Biochemist: The target is a GRAM domain-containing protein from a Chloroflexota bacterium.

Target sequence: MVGVNQEIRGVALGPGERVLDKAQATLGLLGGGDLYLTSQRLIWVGALQFLPSTPSWFVPGWRVVVALPSVDGIYDQGSVLLVVEATGAHYEFGLRRWFIPQRRLAQQWAAAVDKARQVAIQSKSGPE

Starting binder sequence: DFEELREVFDFLSLFINELEYGDEPPSFEDKKDIAEMALKSVESKGVKDELIDIFKSTIKKVLEVENEEDAIEILKKGFIEMLEALERRLRSQ

Structural biologist: The structures are all predicted, and every verdict on binding is computed from them rather than measured.

Biochemist: What does S13H/N17S do in the binder's first helix?

Structural biologist: Predicted affinity falls sharply. In the starting design, our reference, S13 hydrogen-bonds to the backbone of target G32, and N17 to target R9, D34 and the G33 backbone. The variant has no reliable pose. Histidine may fit poorly there, or serine may be too short to replace asparagine.

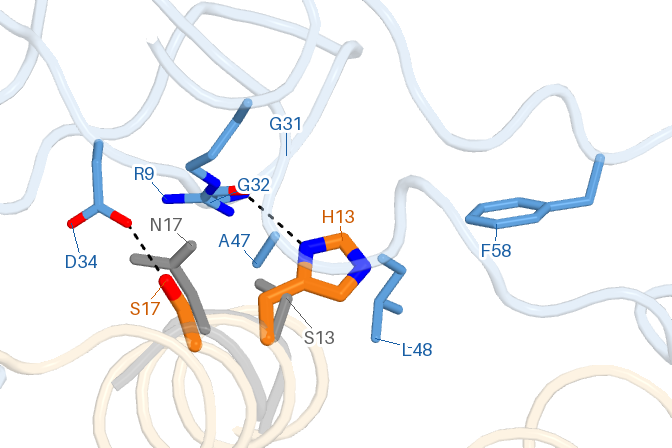
Binder substitutions S13H/N17S near target R9, G32 and D34, with old side chains gray, new ones orange and target residues blue. Dashes in these pictures mark polar contacts in a single prediction; only those that persist from model to model count as bonds in the text.

Biochemist: What about E7D/F79W?

Structural biologist: The pair is predicted to be tolerated, without displacing the reference. Neither acid at binder position 7 makes a steady contact. In helix 4, tryptophan covers target L48, L51 and F58 just as phenylalanine does, so this hydrophobic patch seems to accept a larger ring without rewarding it.

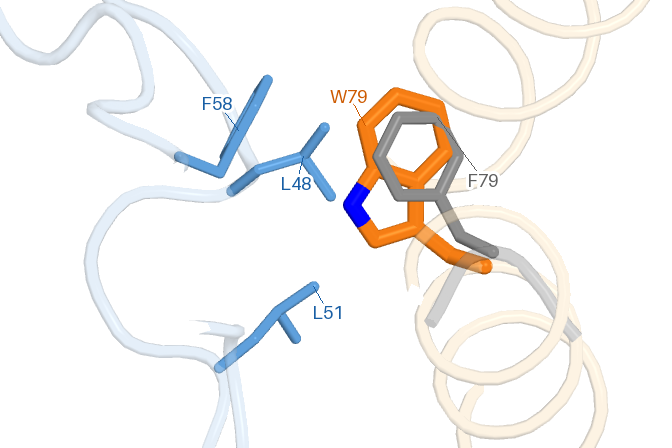
Binder F79W beside target L48, L51 and F58.

Biochemist: And S13G/Y21Q?

Structural biologist: The calculation disfavors it. Glycine gives up serine's hydrogen bond to target G32, while binder position 21 trades packing on target R9 and A47 for a hydrogen bond to K22. The binder shifts, and its D10 loses target T26 and R96. Glycine may also loosen the helix.

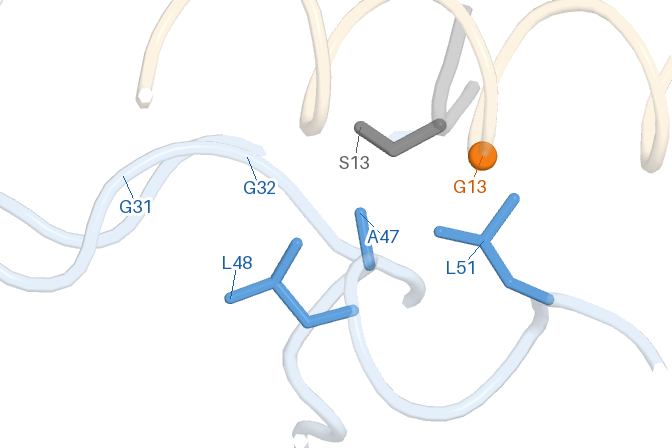
Binder S13G near target G32, A47 and L48.

Biochemist: How does L14F/F79W fare?

Structural biologist: Predicted affinity is far lower, and no dependable pose emerges. In the reference, binder L14 nestles against target T26, G32, R96 and F99. Since F79W was tolerated earlier, I suspect the rigid ring at position 14.

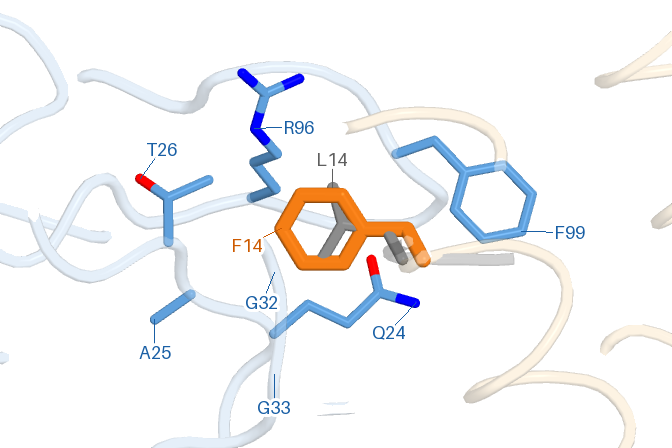
Binder L14F among target T26, G32, R96 and F99.

Biochemist: What happens with F15L/E87A?

Structural biologist: It is predicted to be advantageous and becomes the reference. Leucine at binder position 15, in helix 1, packs against target F99, which phenylalanine only grazes. Alanine in helix 4 gives up glutamate's contact with target P55 and hydrogen bond to W57. Meanwhile, binder I16, K76 and F79 pick up target F50. Better hydrophobic packing may explain the gain, but neither substitution can take sole credit.

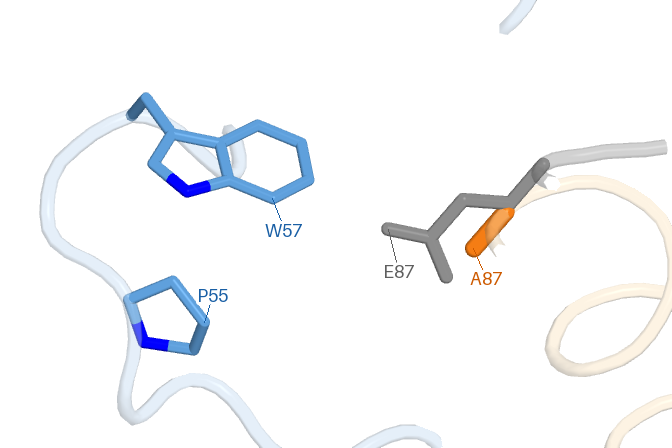
Binder E87A beside target P55 and W57.

Biochemist: On that background, what does L14Y/P26A do?

Structural biologist: It is predicted to be severely damaging, and the binder cannot be placed with confidence. Tyrosine brings a bulky ring to leucine's site by target G32, and alanine removes the binder loop proline that rests on target W98. Either could contribute.

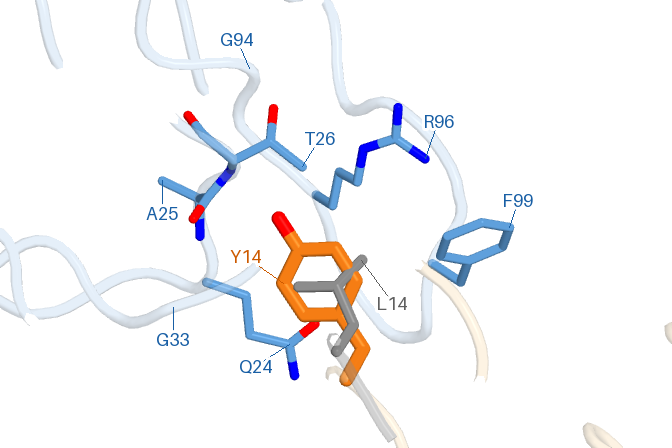
Binder L14Y near target T26, R96 and F99.

Biochemist: And L14Y/D23W?

Structural biologist: Predicted affinity drops steeply, again without a trustworthy pose. Tryptophan removes the charge that lets binder D23, in the loop, form a salt bridge with target K22. Still, L14Y is common to this design and the previous one, making it the likelier cause.

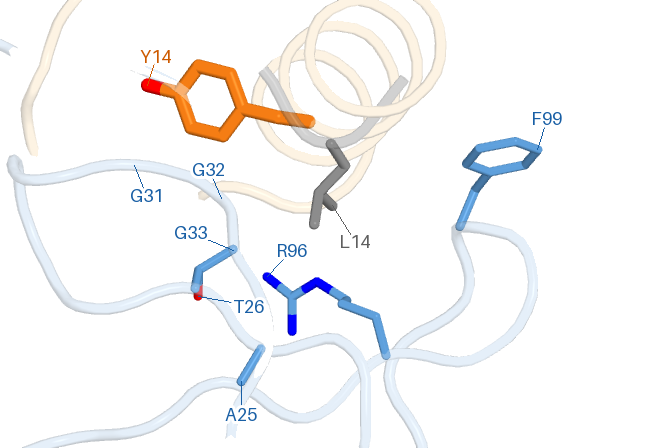
Binder L14Y near target G32, G33 and R96.

Biochemist: What comes of L14W/F79I?

Structural biologist: The calculation strongly disfavors it. Binder W14 hydrogen-bonds to target Q24 and lies against W98 and F99, but abandons leucine's contacts with T26, G32 and R96. Binder L15, E18 and I34 all lose target F99. The smaller I79 keeps target L48 but lets go of F50 and L51, so packing suffers at both sites.

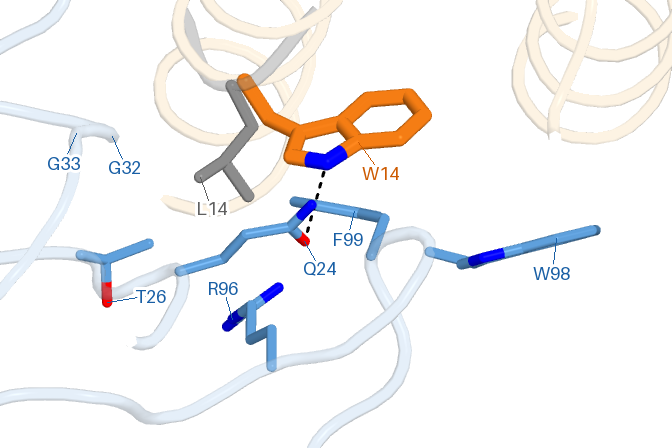
Binder L14W with target Q24, W98 and F99.

Biochemist: How about D10I/S13Q?

Structural biologist: Predicted affinity rises, making this the new reference. Binder position 10 extends its packing from target T26 to L30 and G31. Glutamine at 13 keeps the hydrogen bond to the target's G32 backbone, adds one to the L30 backbone, and packs against G31, G32, A47 and L48. Binder F2 and R6 also engage target L29. This glycine-rich stretch leaves its backbone accessible, which plausibly suits a long amide next to a hydrophobic side chain, though their contributions cannot be separated.

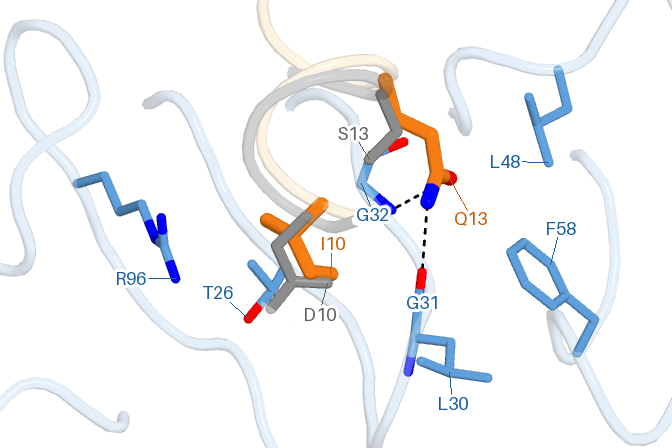
Binder D10I/S13Q against target T26, L30, G31 and G32.

Biochemist: With those carried forward, what does D23F/I34M do?

Structural biologist: Predicted affinity is about the same, so the reference stays. Binder position 23 now hardly reaches target K22 with either side chain. Methionine in helix 2 keeps isoleucine's contact with target F99 and adds W98, but binder P25 loses W98, perhaps an even trade.

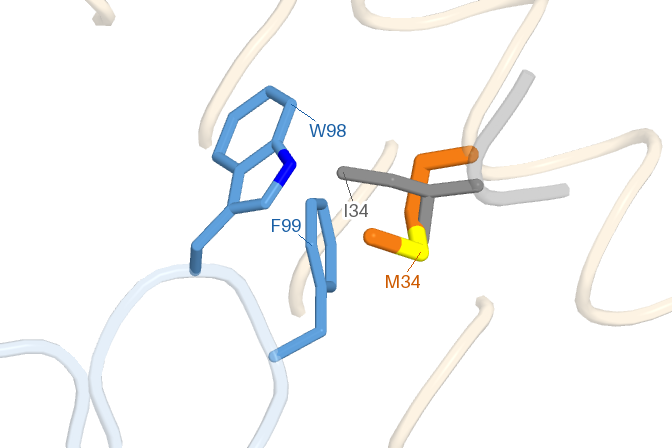
Binder I34M beside target W98 and F99.

Biochemist: And N17D/P25D?

Structural biologist: That is predicted to be damaging. Binder N17 hydrogen-bonds to both target R9 and D34. Aspartate forms a salt bridge with R9 but puts a negative charge beside D34, so a neutral amide probably suits this mixed site better. In the binder's loop, D25 also loses proline's packing on target W98.

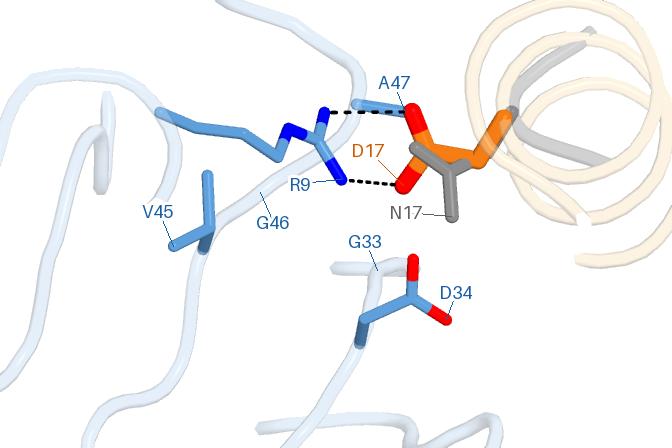
Binder N17D near target R9 and D34.

Biochemist: What is the result for E18K/L90S?

Structural biologist: Predicted affinity is lower. Lysine at binder position 18 removes a like-charge pairing with target D34 and still touches F99, but loses the hydrogen bond to Q24. Serine in helix 4 gives up leucine's hydrophobic contact with target W57. Any electrostatic relief apparently fails to cover these losses.

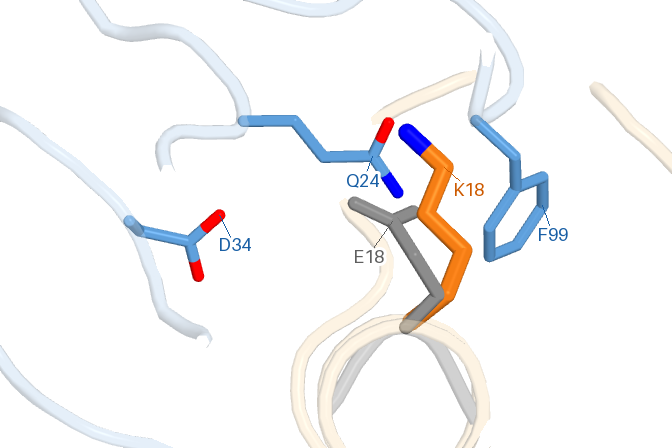
Binder E18K near target Q24, D34 and F99.

Biochemist: What about L14F/E18D?

Structural biologist: The calculation disfavors this pair. Binder F14 keeps much of leucine's site but swaps target F99 for A25 and W98. The shorter D18 loses target Q24 and F99, touching W98 instead. Binder L15 also moves from F99 to W98, while P25 and P26 lose W98. Phenylalanine can evidently fit here, but seemingly at the cost of the surrounding packing.

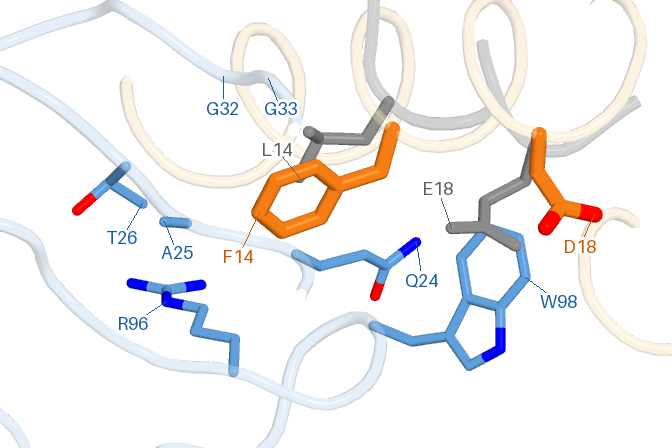
Binder L14F/E18D near target Q24, A25 and W98.

Biochemist: How does I10R/I34M do?

Structural biologist: Predicted affinity is much lower. Binder R10 hydrogen-bonds to the backbone of target G28 and L29, but loses G31 and brings a positive charge near target R96. Binder R6 also loses its hydrogen bond to L29. Methionine again touches target W98 and F99, and was tolerated before, so arginine is the likelier cause.

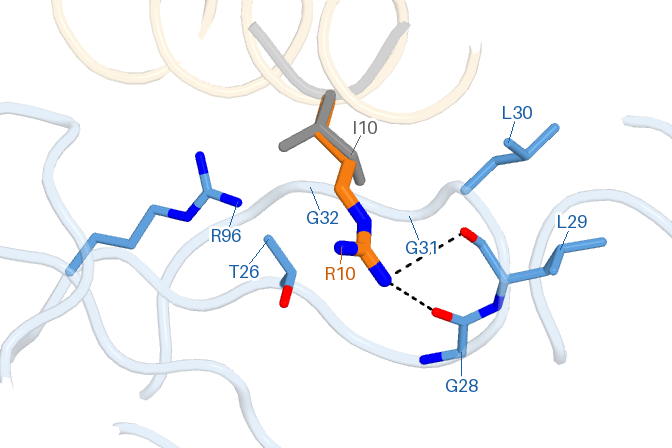
Binder I10R near target G28, L29 and R96.

Biochemist: And I10V/L83I?

Structural biologist: These are predicted to be tolerated, and the reference is unchanged. Binder V10 retains target T26 and L30, though not G31. In helix 4, isoleucine meets target F58 as leucine does. Both sites seem to allow modest changes in hydrophobic shape.

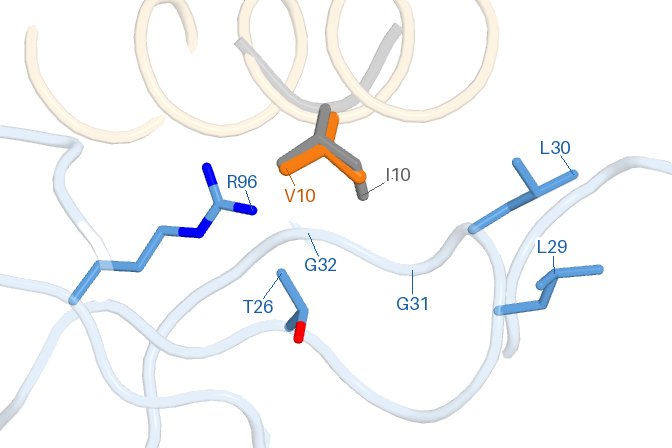
Binder I10V beside target T26, L30 and G31.

Biochemist: What does Y21Q/K76I give?

Structural biologist: Predicted affinity holds roughly steady, so we keep the reference. Binder position 21 exchanges packing on target R9 and a hydrogen bond to Q49 for hydrogen bonds to K22 and D34. In helix 4, I76 loses lysine's contact with target F50. Tolerance of Y21Q here suggests that glycine drove the earlier S13G/Y21Q loss, although the background differs.

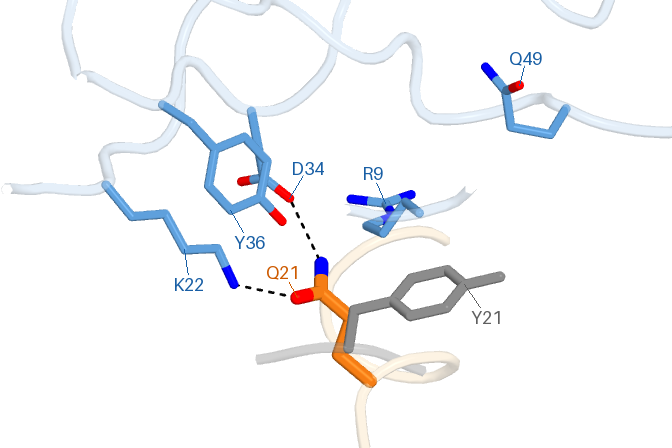
Binder Y21Q among target R9, K22, D34 and Q49.

Biochemist: What happens with L14V/L15K?

Structural biologist: It is predicted to be highly damaging, with no credible pose. Valine at binder position 14 may be too short to fill leucine's site, and lysine at 15 puts a charge where leucine meets target F99. Their effects cannot be told apart.

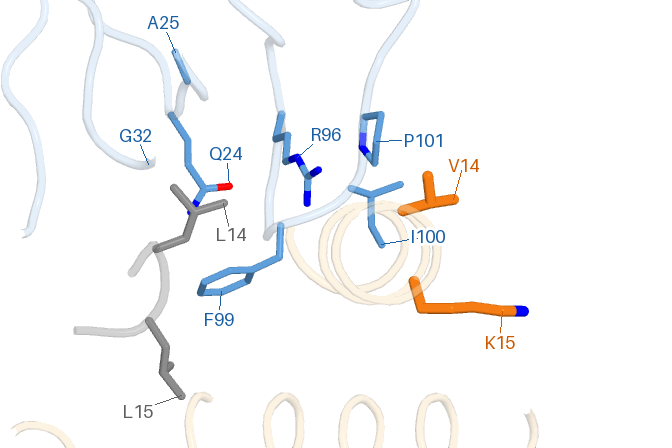
Binder L14V/L15K, laid onto the reference pose, near target G32, R96 and F99.

Biochemist: And E7Q/L14Y?

Structural biologist: Predicted affinity falls a long way. Binder position 7 exchanges a salt bridge with target R96 for a hydrogen bond and a contact with F99. Binder Y14 hydrogen-bonds to the backbone of target A25 and T26 but leaves F99. Nearby, binder I10 loses target L30 and G31, and Q13 loses A47. The ring probably gains its bonds at its neighbors' expense.

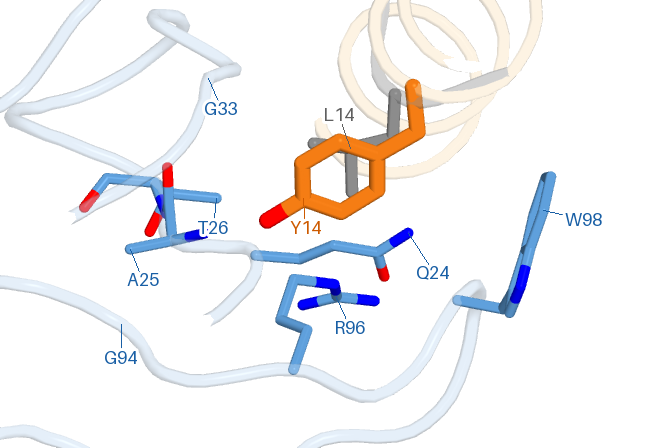
Binder L14Y near target A25, T26 and W98.

Biochemist: Which design is best overall?

Structural biologist: The one carrying D10I/S13Q/F15L/E87A, whose modelled interface is confident and whose predicted affinity is far higher than the starting design's.

Final binder sequence: DFEELREVFIFLQLLINELEYGDEPPSFEDKKDIAEMALKSVESKGVKDELIDIFKSTIKKVLEVENEEDAIEILKKGFIEMLEALARRLRSQ

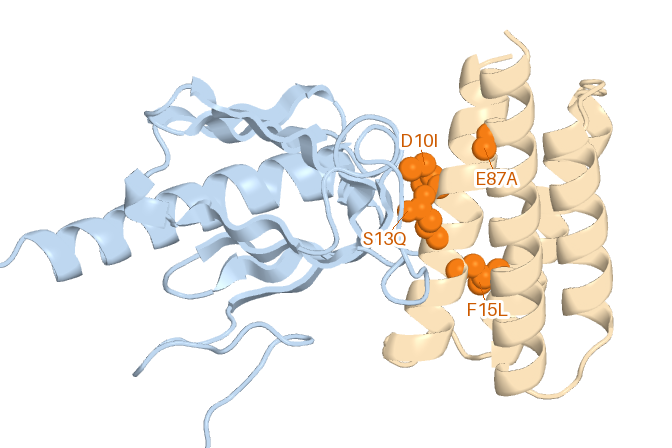
The final complex, with the target pale blue, the binder pale orange and side chains that differ from the start as orange spheres.

Biochemist: So what does this target want from a binder?

Structural biologist: The predictions favor a helix fitted closely along target L29 to D34. On the binder, that means a branched hydrophobic residue at 10, glutamine at 13 to reach the target backbone, leucine at 14, and asparagine at 17 to bridge target R9 and D34. Glutamate at 18 supplies a hydrogen bond to target Q24.

On one flank, they favor hydrophobic cover for target W98 and F99, from binder F11, L15, I34 and the loop prolines. On the other, binder F79, I80, L83 and L90 cover target L48, F50, L51, W57 and F58. Binder positions 21, 23, 34, 76 and 83 allow some variation.

The calculations argue against aromatic rings or valine at binder position 14, arginine at 10, histidine or glycine at 13, and serine or aspartate at 17. Because the substitutions come in pairs, these are inferences, best supported at position 14, where every replacement appears in a design with lower predicted affinity.